A phenylalanine on an exposed strand, offering both its ring and its backbone to a partner, marks the site on the target, a Regulator of ribonuclease activity B domain-containing protein from Herbaspirillum. The binder is a 120-residue nanobody. All structures and binding outcomes described here are computed predictions, not measurements.

Target sequence: MKNIVITILMALSLTSALAEECETRNNNISLEKIQGMFGQIKNQAKWDMSAPLVWGYFFVDPSQSKLSELSNYLGTNGYNMVELFFNGKSFTLHVEKSEVHTPESLNQRNTDFSALAKQRCIRSYDGFDVGAPKKS

Starting design: QVQLVETGGGLVQAGGSLRLSCAASGNTFSILAMGWFRQAPGKQRELVAAISLGGRTDYADSVKGRFTISRDNTKGSVYLQMNSLKPEDTAVYYCAASFGFHLRGNADYWGRGTQVTVSS

A model of the two together, with the target as the first chain:
Amino acid sequence: MKNIVITILMALSLTSALAEECETRNNNISLEKIQGMFGQIKNQAKWDMSAPLVWGYFFVDPSQSKLSELSNYLGTNGYNMVELFFNGKSFTLHVEKSEVHTPESLNQRNTDFSALAKQRCIRSYDGFDVGAPKKS
Amino acid sequence: QVQLVETGGGLVQAGGSLRLSCAASGNTFSILAMGWFRQAPGKQRELVAAISLGGRTDYADSVKGRFTISRDNTKGSVYLQMNSLKPEDTAVYYCAASFGFHLRGNADYWGRGTQVTVSS
């Protein structure tokens, strides 16, 4: 009992120390908040939320090369790079994709991109935006 | 319909300060990333400052250290505190908004603009 507790605490502490070679910030956007946002966008923009919209995704890091490599990877996975912007402290990668989301699929995308940012030692996956459908 | 109303522009001497305010109408402030663009005569419109839903801020290099963007979610407003103003800051300042966590460069909603004039 005491030895198991000490081992668990030591393992958790050691795992935290060894796993934290990169600083990646948490994204805490809840599904409930995303559900509310879909309702408000539908009501205010009058867009068809069941059709493709232009979803933007944002990654922030002080390293341009890390974000350029991420942009290349996402490009092979159907995302388009819109901009790599420097604000004086860090770069922001803006990629976008014309696609359909539900609150649940967007929540999953945020989870996947937060994990991707951590995997590549990127400072932050900073969330999404959405714009009007592309004109044909 | 999102409507954005700017206030706080005017004439100020170089080295002075102004505070711009932008209020978003309706119930949408809680889902808007917002910010400020400016356009001087004969120049392209440029991003000045942006603030995400999470409070992350971005600034153009030309204003960094002099301008501060903030948001008050209770009042549904975004503010731009402009200090150490220079004549080259003279422009029409536009409030802009996008749905989501980041203000995109081609924002969906724009205010009518407010003139800022910095005299030498």
């Amino acid at each position: 009992m005491k030895n198991i507790v000490i081992t668990i605490l030591m393992a958790l502490s050691l795992t935290s120390a060894l796993a934290e070679e990169c600083e990646t910030r948490n994204n805490n956007i809840s599904l409930e908040k995303i559900q509310g946002m879909f309702g408000q966008i539908k009501n205010q923009a009058k867009w068809d939320m069941s059709a493709p919209l232009v979803w933007g995704y944002f990654f922030v890091d002080p390293s341009q090369s890390k974000l350029s490599e991420l942009s290349n990877y996402l490009g092979t996975n159907g995302y388009n790079m819109v901009e790599l912007f420097f604000n004086g402290k860090s770069f922001t990668l803006h990629v976008e994709k014309s696609e359909v989301h539900t609150p649940e699929s967007l929540n999953q995308r945020n989870t996947d991109f937060s994990a991707l940012a951590k995997q590549r030692c990127i400072r932050s996956y900073d969330g999404f935006d959405v714009g009007a459908p592309k004109k044909s | 319909q999102v409507q954005l109303v700017e206030t706080g522009g005017g004439l100020v001497q170089a080295g002075g300060s102004l505070r711009l305010s932008c209020a978003a109408s309706g119930n949408t402030f809680s889902i808007l990333a917002m910010g400020w663009f400016r356009q001087a005569p004969g120049k392209q419109r440029e991003l000045v400052a942006a603030i995400s839903l999470g409070g992350r801020t971005d600034y153009a290099d030309s204003v960094k250290g002099r301008f501060t963007i903030s948001r008050d979610n209770t009042k549904g407003s975004v503010y731009l505190q402009m200090n150490s103003l220079k004549p080259e800051d003279t422009a029409v300042y536009y409030c802009a908004a996008s749905f989501g966590f980041h203000l995109r460069g081609n924002a969906d909603y724009w205010g009518r603009g407010t003139q800022v004039t910095v005299s030498s």

Numbering is sequential along each chain and follows no antibody scheme. That phenylalanine, target F128, lies between the acidic D126 and D129, near a helix carrying M37, Q40, I41 and Q44. The binder's CDR3 makes backbone hydrogen bonds to the strand, while CDR1 meets the helix. Each variant is compared with the working design, the best so far.

The predicted binding call for I31F/R104Y is a large loss. Binder I31 originally rests against target M37, Q40 and I41, and binder R104 forms a salt bridge with target D129. The variant has no reliable pose. Leaving D129 without a positive partner may contribute, though the substitutions are not separated.

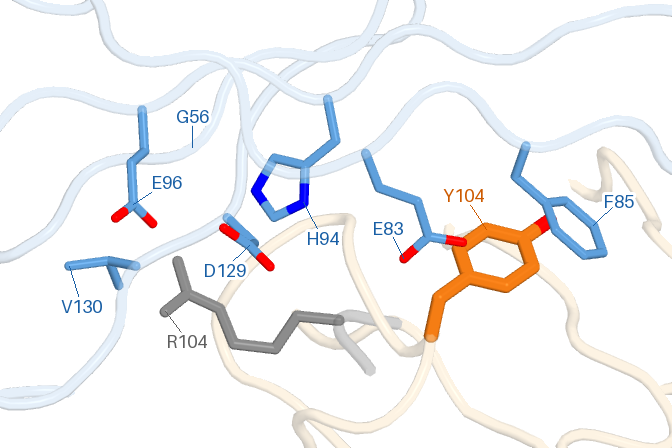
R104Y, overlaid on the earlier pose near target E83, F85 and D129, with the old side chain gray, the new one orange and target residues blue. In every panel, a dashed line is a polar contact in that particular model; the description keeps to bonds found in a majority of the models.

S30Y/R104H sharply lowers predicted affinity. Binder S30 only grazes target Q40, and the variant cannot be placed with confidence. Histidine, shorter than arginine and mostly neutral, is probably a poor partner for target D129, although the added bulk in CDR1 may also matter.

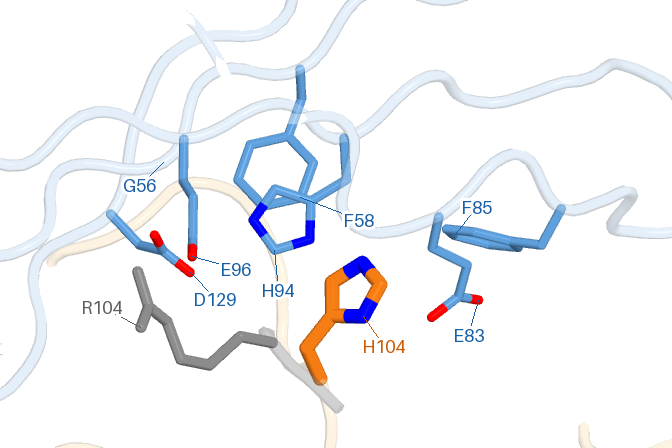
R104H near target E83, F85 and D129.

The modelled outcome of S98Y for target engagement is a large loss. Binder S98, in CDR3, lies just within reach of target D129. With no dependable pose the cause is uncertain, but a rigid, neutral ring may fit badly beside this carboxylate.

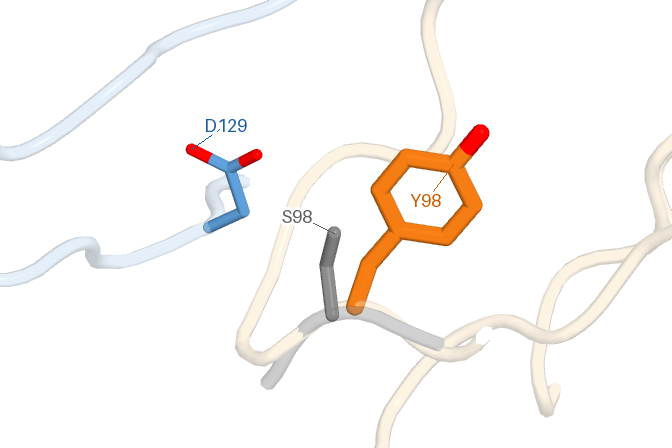
S98Y, overlaid on the earlier pose beside target D129.

For I31N/F101G, the computed call is a large loss. Binder F101 originally contacts target I29, M37 and F128 and pairs with the F128 backbone. Glycine removes the side chain and may loosen this stretch of CDR3, but no trustworthy pose emerges to distinguish the two substitutions.

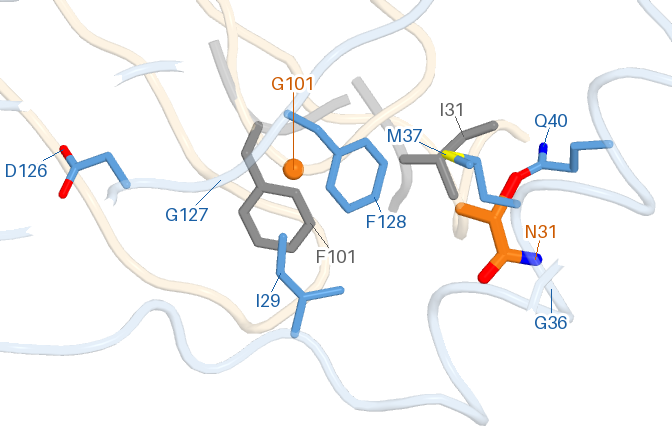
I31N/F101G near target I29, M37, Q40 and F128.

L53R greatly reduces expected affinity. Binder L53, in CDR2, only brushes target M37, yet the variant has no settled placement. A long, charged side chain may be unwelcome near methionine, but so slight a contact does not explain the result.

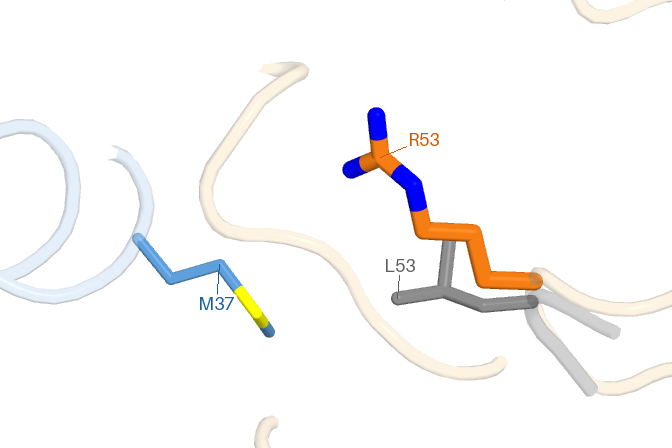
L53R, overlaid on the earlier pose beside target M37.

The outcome of D58V/F101L is a large loss in predicted engagement. Valine cannot reproduce the hydrogen bond from binder D58 to target N87, and leucine reshapes the side chain facing target F128. The pose is unresolved, and either change could be responsible.

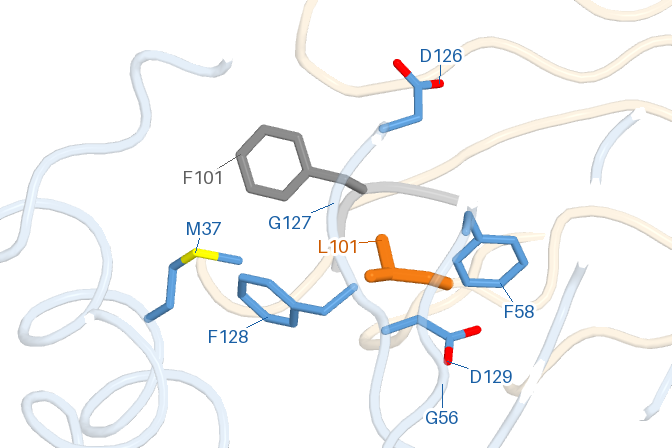
F101L, overlaid on the earlier pose near target M37 and F128.

The modelled call for I31R/F99Y is a large loss. Binder F99 sits among target I41, A45 and W47, where a hydroxyl may be costly to bury, and arginine could bring like charge toward target K33. Without a credible pose, both remain inferences.

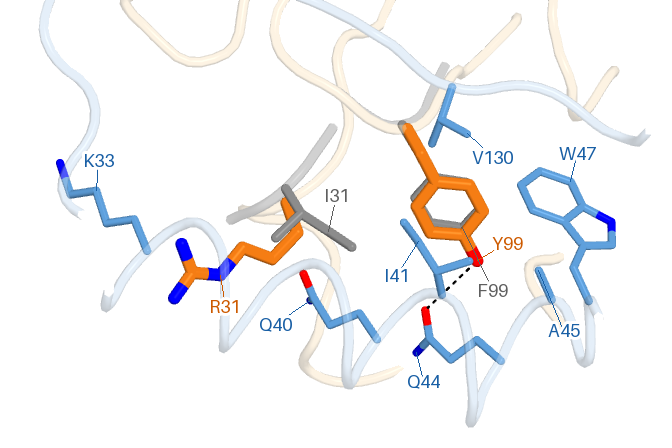
I31R/F99Y near target K33, I41, A45 and W47.

T28L/G100Y/R104L lowers predicted affinity steeply. Binder T28 leans on target Q44, while binder G100 lightly meets target M37, F128 and D129. Tyrosine may crowd that space, and leucine at 104 cannot form a salt bridge. The new contacts cannot be reliably assigned.

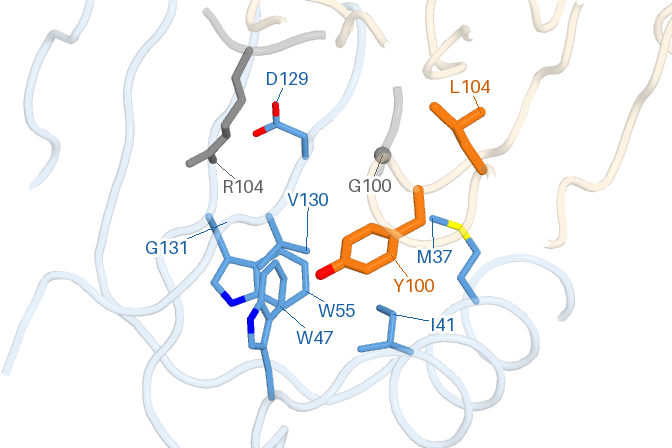
G100Y/R104L near target M37, W47, D129 and V130.

The computed outcome of I31N/G100S/L103P is a loss. Binder L103 has no consistent target contact, so proline may act through loop shape, as may replacing the flexible G100. The variant's placement is too uncertain to tell.

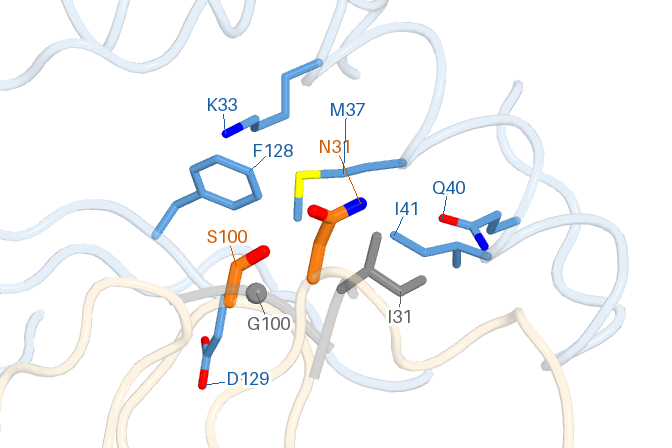
I31N/G100S, overlaid on the earlier pose near target M37, Q40 and F128.

The predicted call for I31N alone is a gain, and it becomes the working design. Asparagine gives up contact with target I41, keeps M37 and hydrogen-bonds to K33 and Q40, apparently suiting the helix's polar side. Binder S30 adds a backbone hydrogen bond to target K33, and binder R56 reaches target V60 and leaves the like-charged R25. The earlier losses involving I31N therefore probably stem from the accompanying CDR3 substitutions.

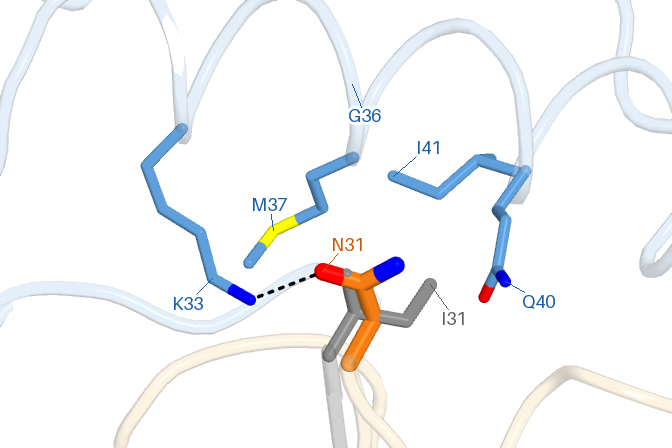
I31N near target K33, M37 and Q40.

G100F/F101D/L103I strongly lowers modelled affinity. No convincing pose remains. Aspartate replaces a ring lying against target I29, K33, M37 and F128 and brings negative charge near D126 and D129, while phenylalanine at binder position 100 may obstruct the approach to the strand.

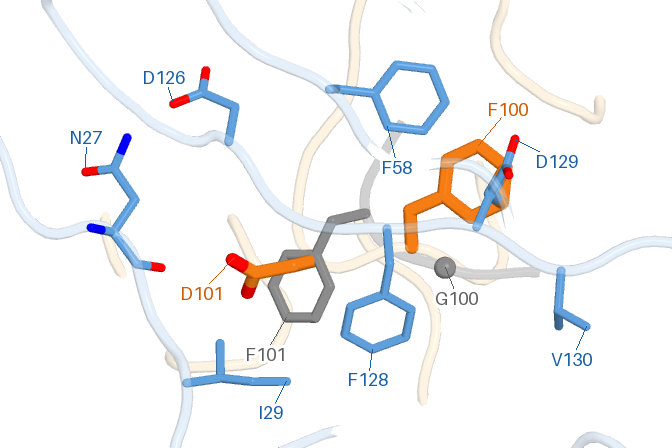
G100F/F101D near target I29, D126, F128 and D129.

The outcome of S98R/F101T is a large improvement in predicted engagement, and both substitutions are carried forward. Binder R98 forms a salt bridge with target D129, which binder R104 relinquishes. Binder T101 loses the ring's contacts with target K33 and M37 but keeps I29, F128 and the backbone pairing, and adds a hydrogen bond to the F128 backbone. An aromatic residue is thus dispensable at 101 in this setting, although neither substitution can be credited alone.

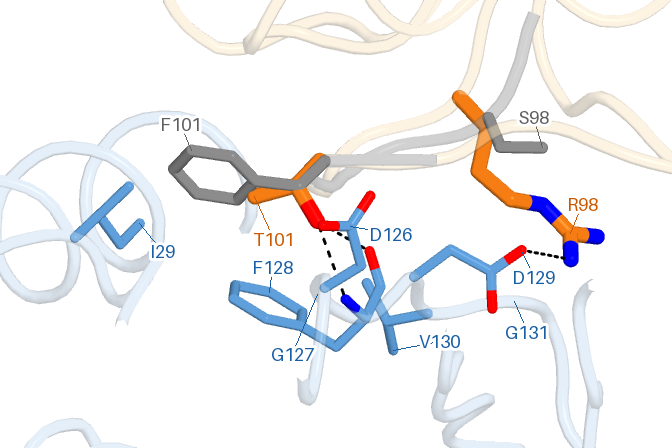
S98R/F101T near target I29, F128, D129 and V130.

The computed call for D58N/G100D/T101A is a large loss. Alanine lacks the hydroxyl that bonds to target F128, aspartate at 100 may repel target D129, and D58N neutralizes a residue touching target F85 and N87. The pose is too doubtful to apportion the effect.

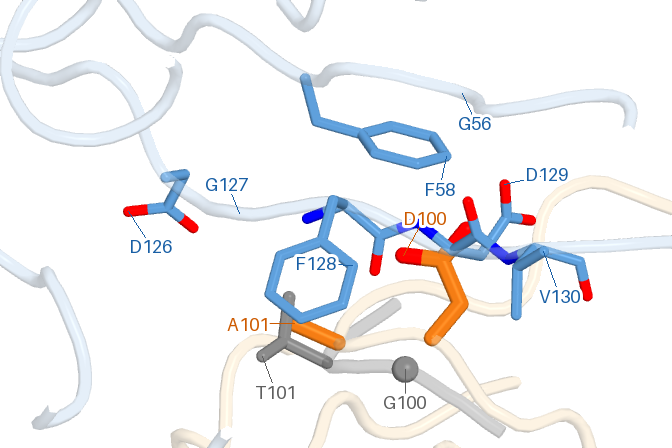
G100D/T101A, overlaid on the earlier pose near target D126, F128 and D129.

N31I/F99I/D108H raises predicted affinity and becomes the working design. The restored binder I31 trades asparagine's hydrogen bonds for packing against target I29, K33, I34, M37 and F128, a different seat from its original one. Binder I99 keeps the backbone bond to target V130 and nestles among M37, I41, W47 and V130. Binder H108 stays against target W47 and adds a hydrogen bond to the V130 backbone. Better nonpolar fit is a plausible cause, but no substitution is isolated.

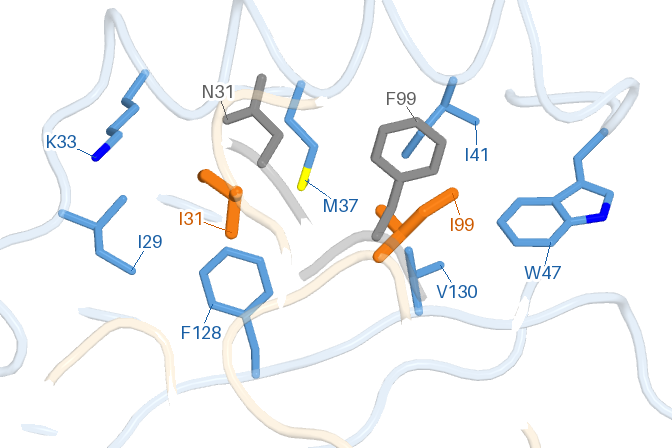
N31I/F99I near target I29, M37, I41, W47 and F128.

The modelled outcome of H102Q is a loss. Glutamine, like binder H102, touches target F58 and hydrogen-bonds to D126, but it no longer packs against that aspartate. The flat ring probably fits this surface better, and new hydrogen bonds from binder R56, D58 and T101 do not compensate.

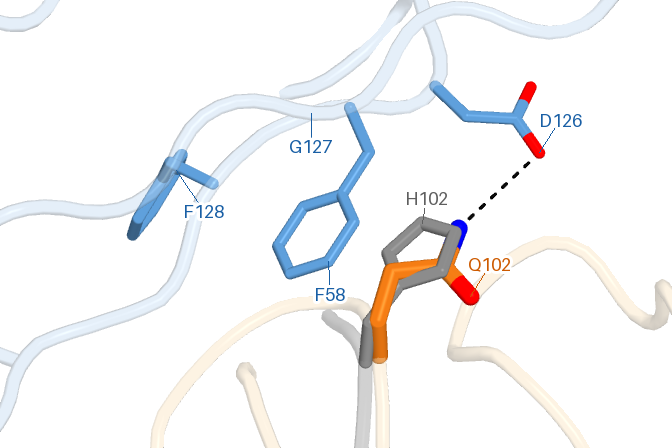
H102Q near target F58 and D126.

The predicted call for I31W/Y109L is a large loss. Tryptophan keeps target K33 and M37 but exchanges I29, I34 and F128 for G36 and Q40, and binder F29 loses its hold on target Q40 and Q44. The ring may be too large for isoleucine's seat and so displace CDR1. Y109L, which removes a marginal contact with target Q44, may also contribute.

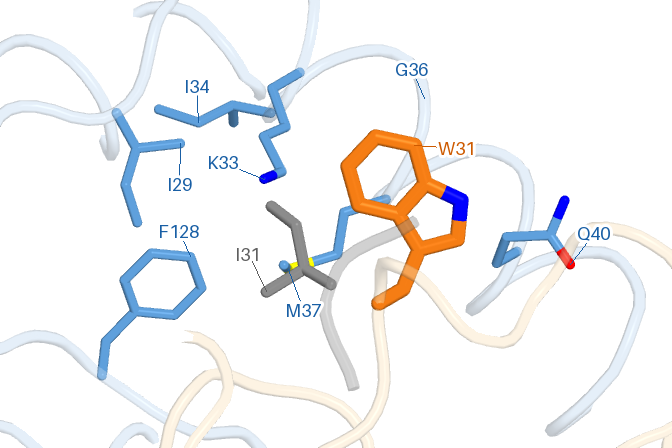
I31W near target K33, G36, M37 and Q40.

The best design overall is the one produced by N31I/F99I/D108H. It differs from the start by S98R/F99I/F101T/D108H and is predicted to bind far better, with a confidently modelled interface.

Final design: QVQLVETGGGLVQAGGSLRLSCAASGNTFSILAMGWFRQAPGKQRELVAAISLGGRTDYADSVKGRFTISRDNTKGSVYLQMNSLKPEDTAVYYCAARIGTHLRGNAHYWGRGTQVTVSS

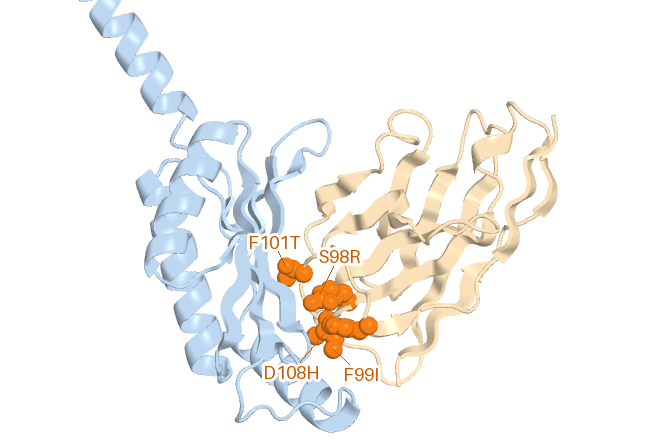
The final complex, with the target pale blue, the binder pale orange and the side chains of S98R/F99I/F101T/D108H as orange spheres.

The predictions favor a binder whose CDR3 pairs with the backbone of target F128 and V130 through positions 101 and 99, with glycine between them. The preferred combination has arginine at 98 for target D129, a branched nonpolar residue at 99 for target I41 and W47, and a small hydroxyl-bearing residue at 101. Histidines at 102 and 108 combine packing with hydrogen bonds, and binder R56 and R104 pair with target D126 and E83, respectively. Against the helix, position 31 suits a medium-sized side chain, asparagine or isoleucine depending on its surroundings.

Single substitutions argue against tyrosine at 98, arginine at 53 and glutamine at 102. Bulky residues at 31, added negative charge beside the acidic strand and replacement of binder G100 or R104 also appear best avoided, though that evidence comes only from combined substitutions.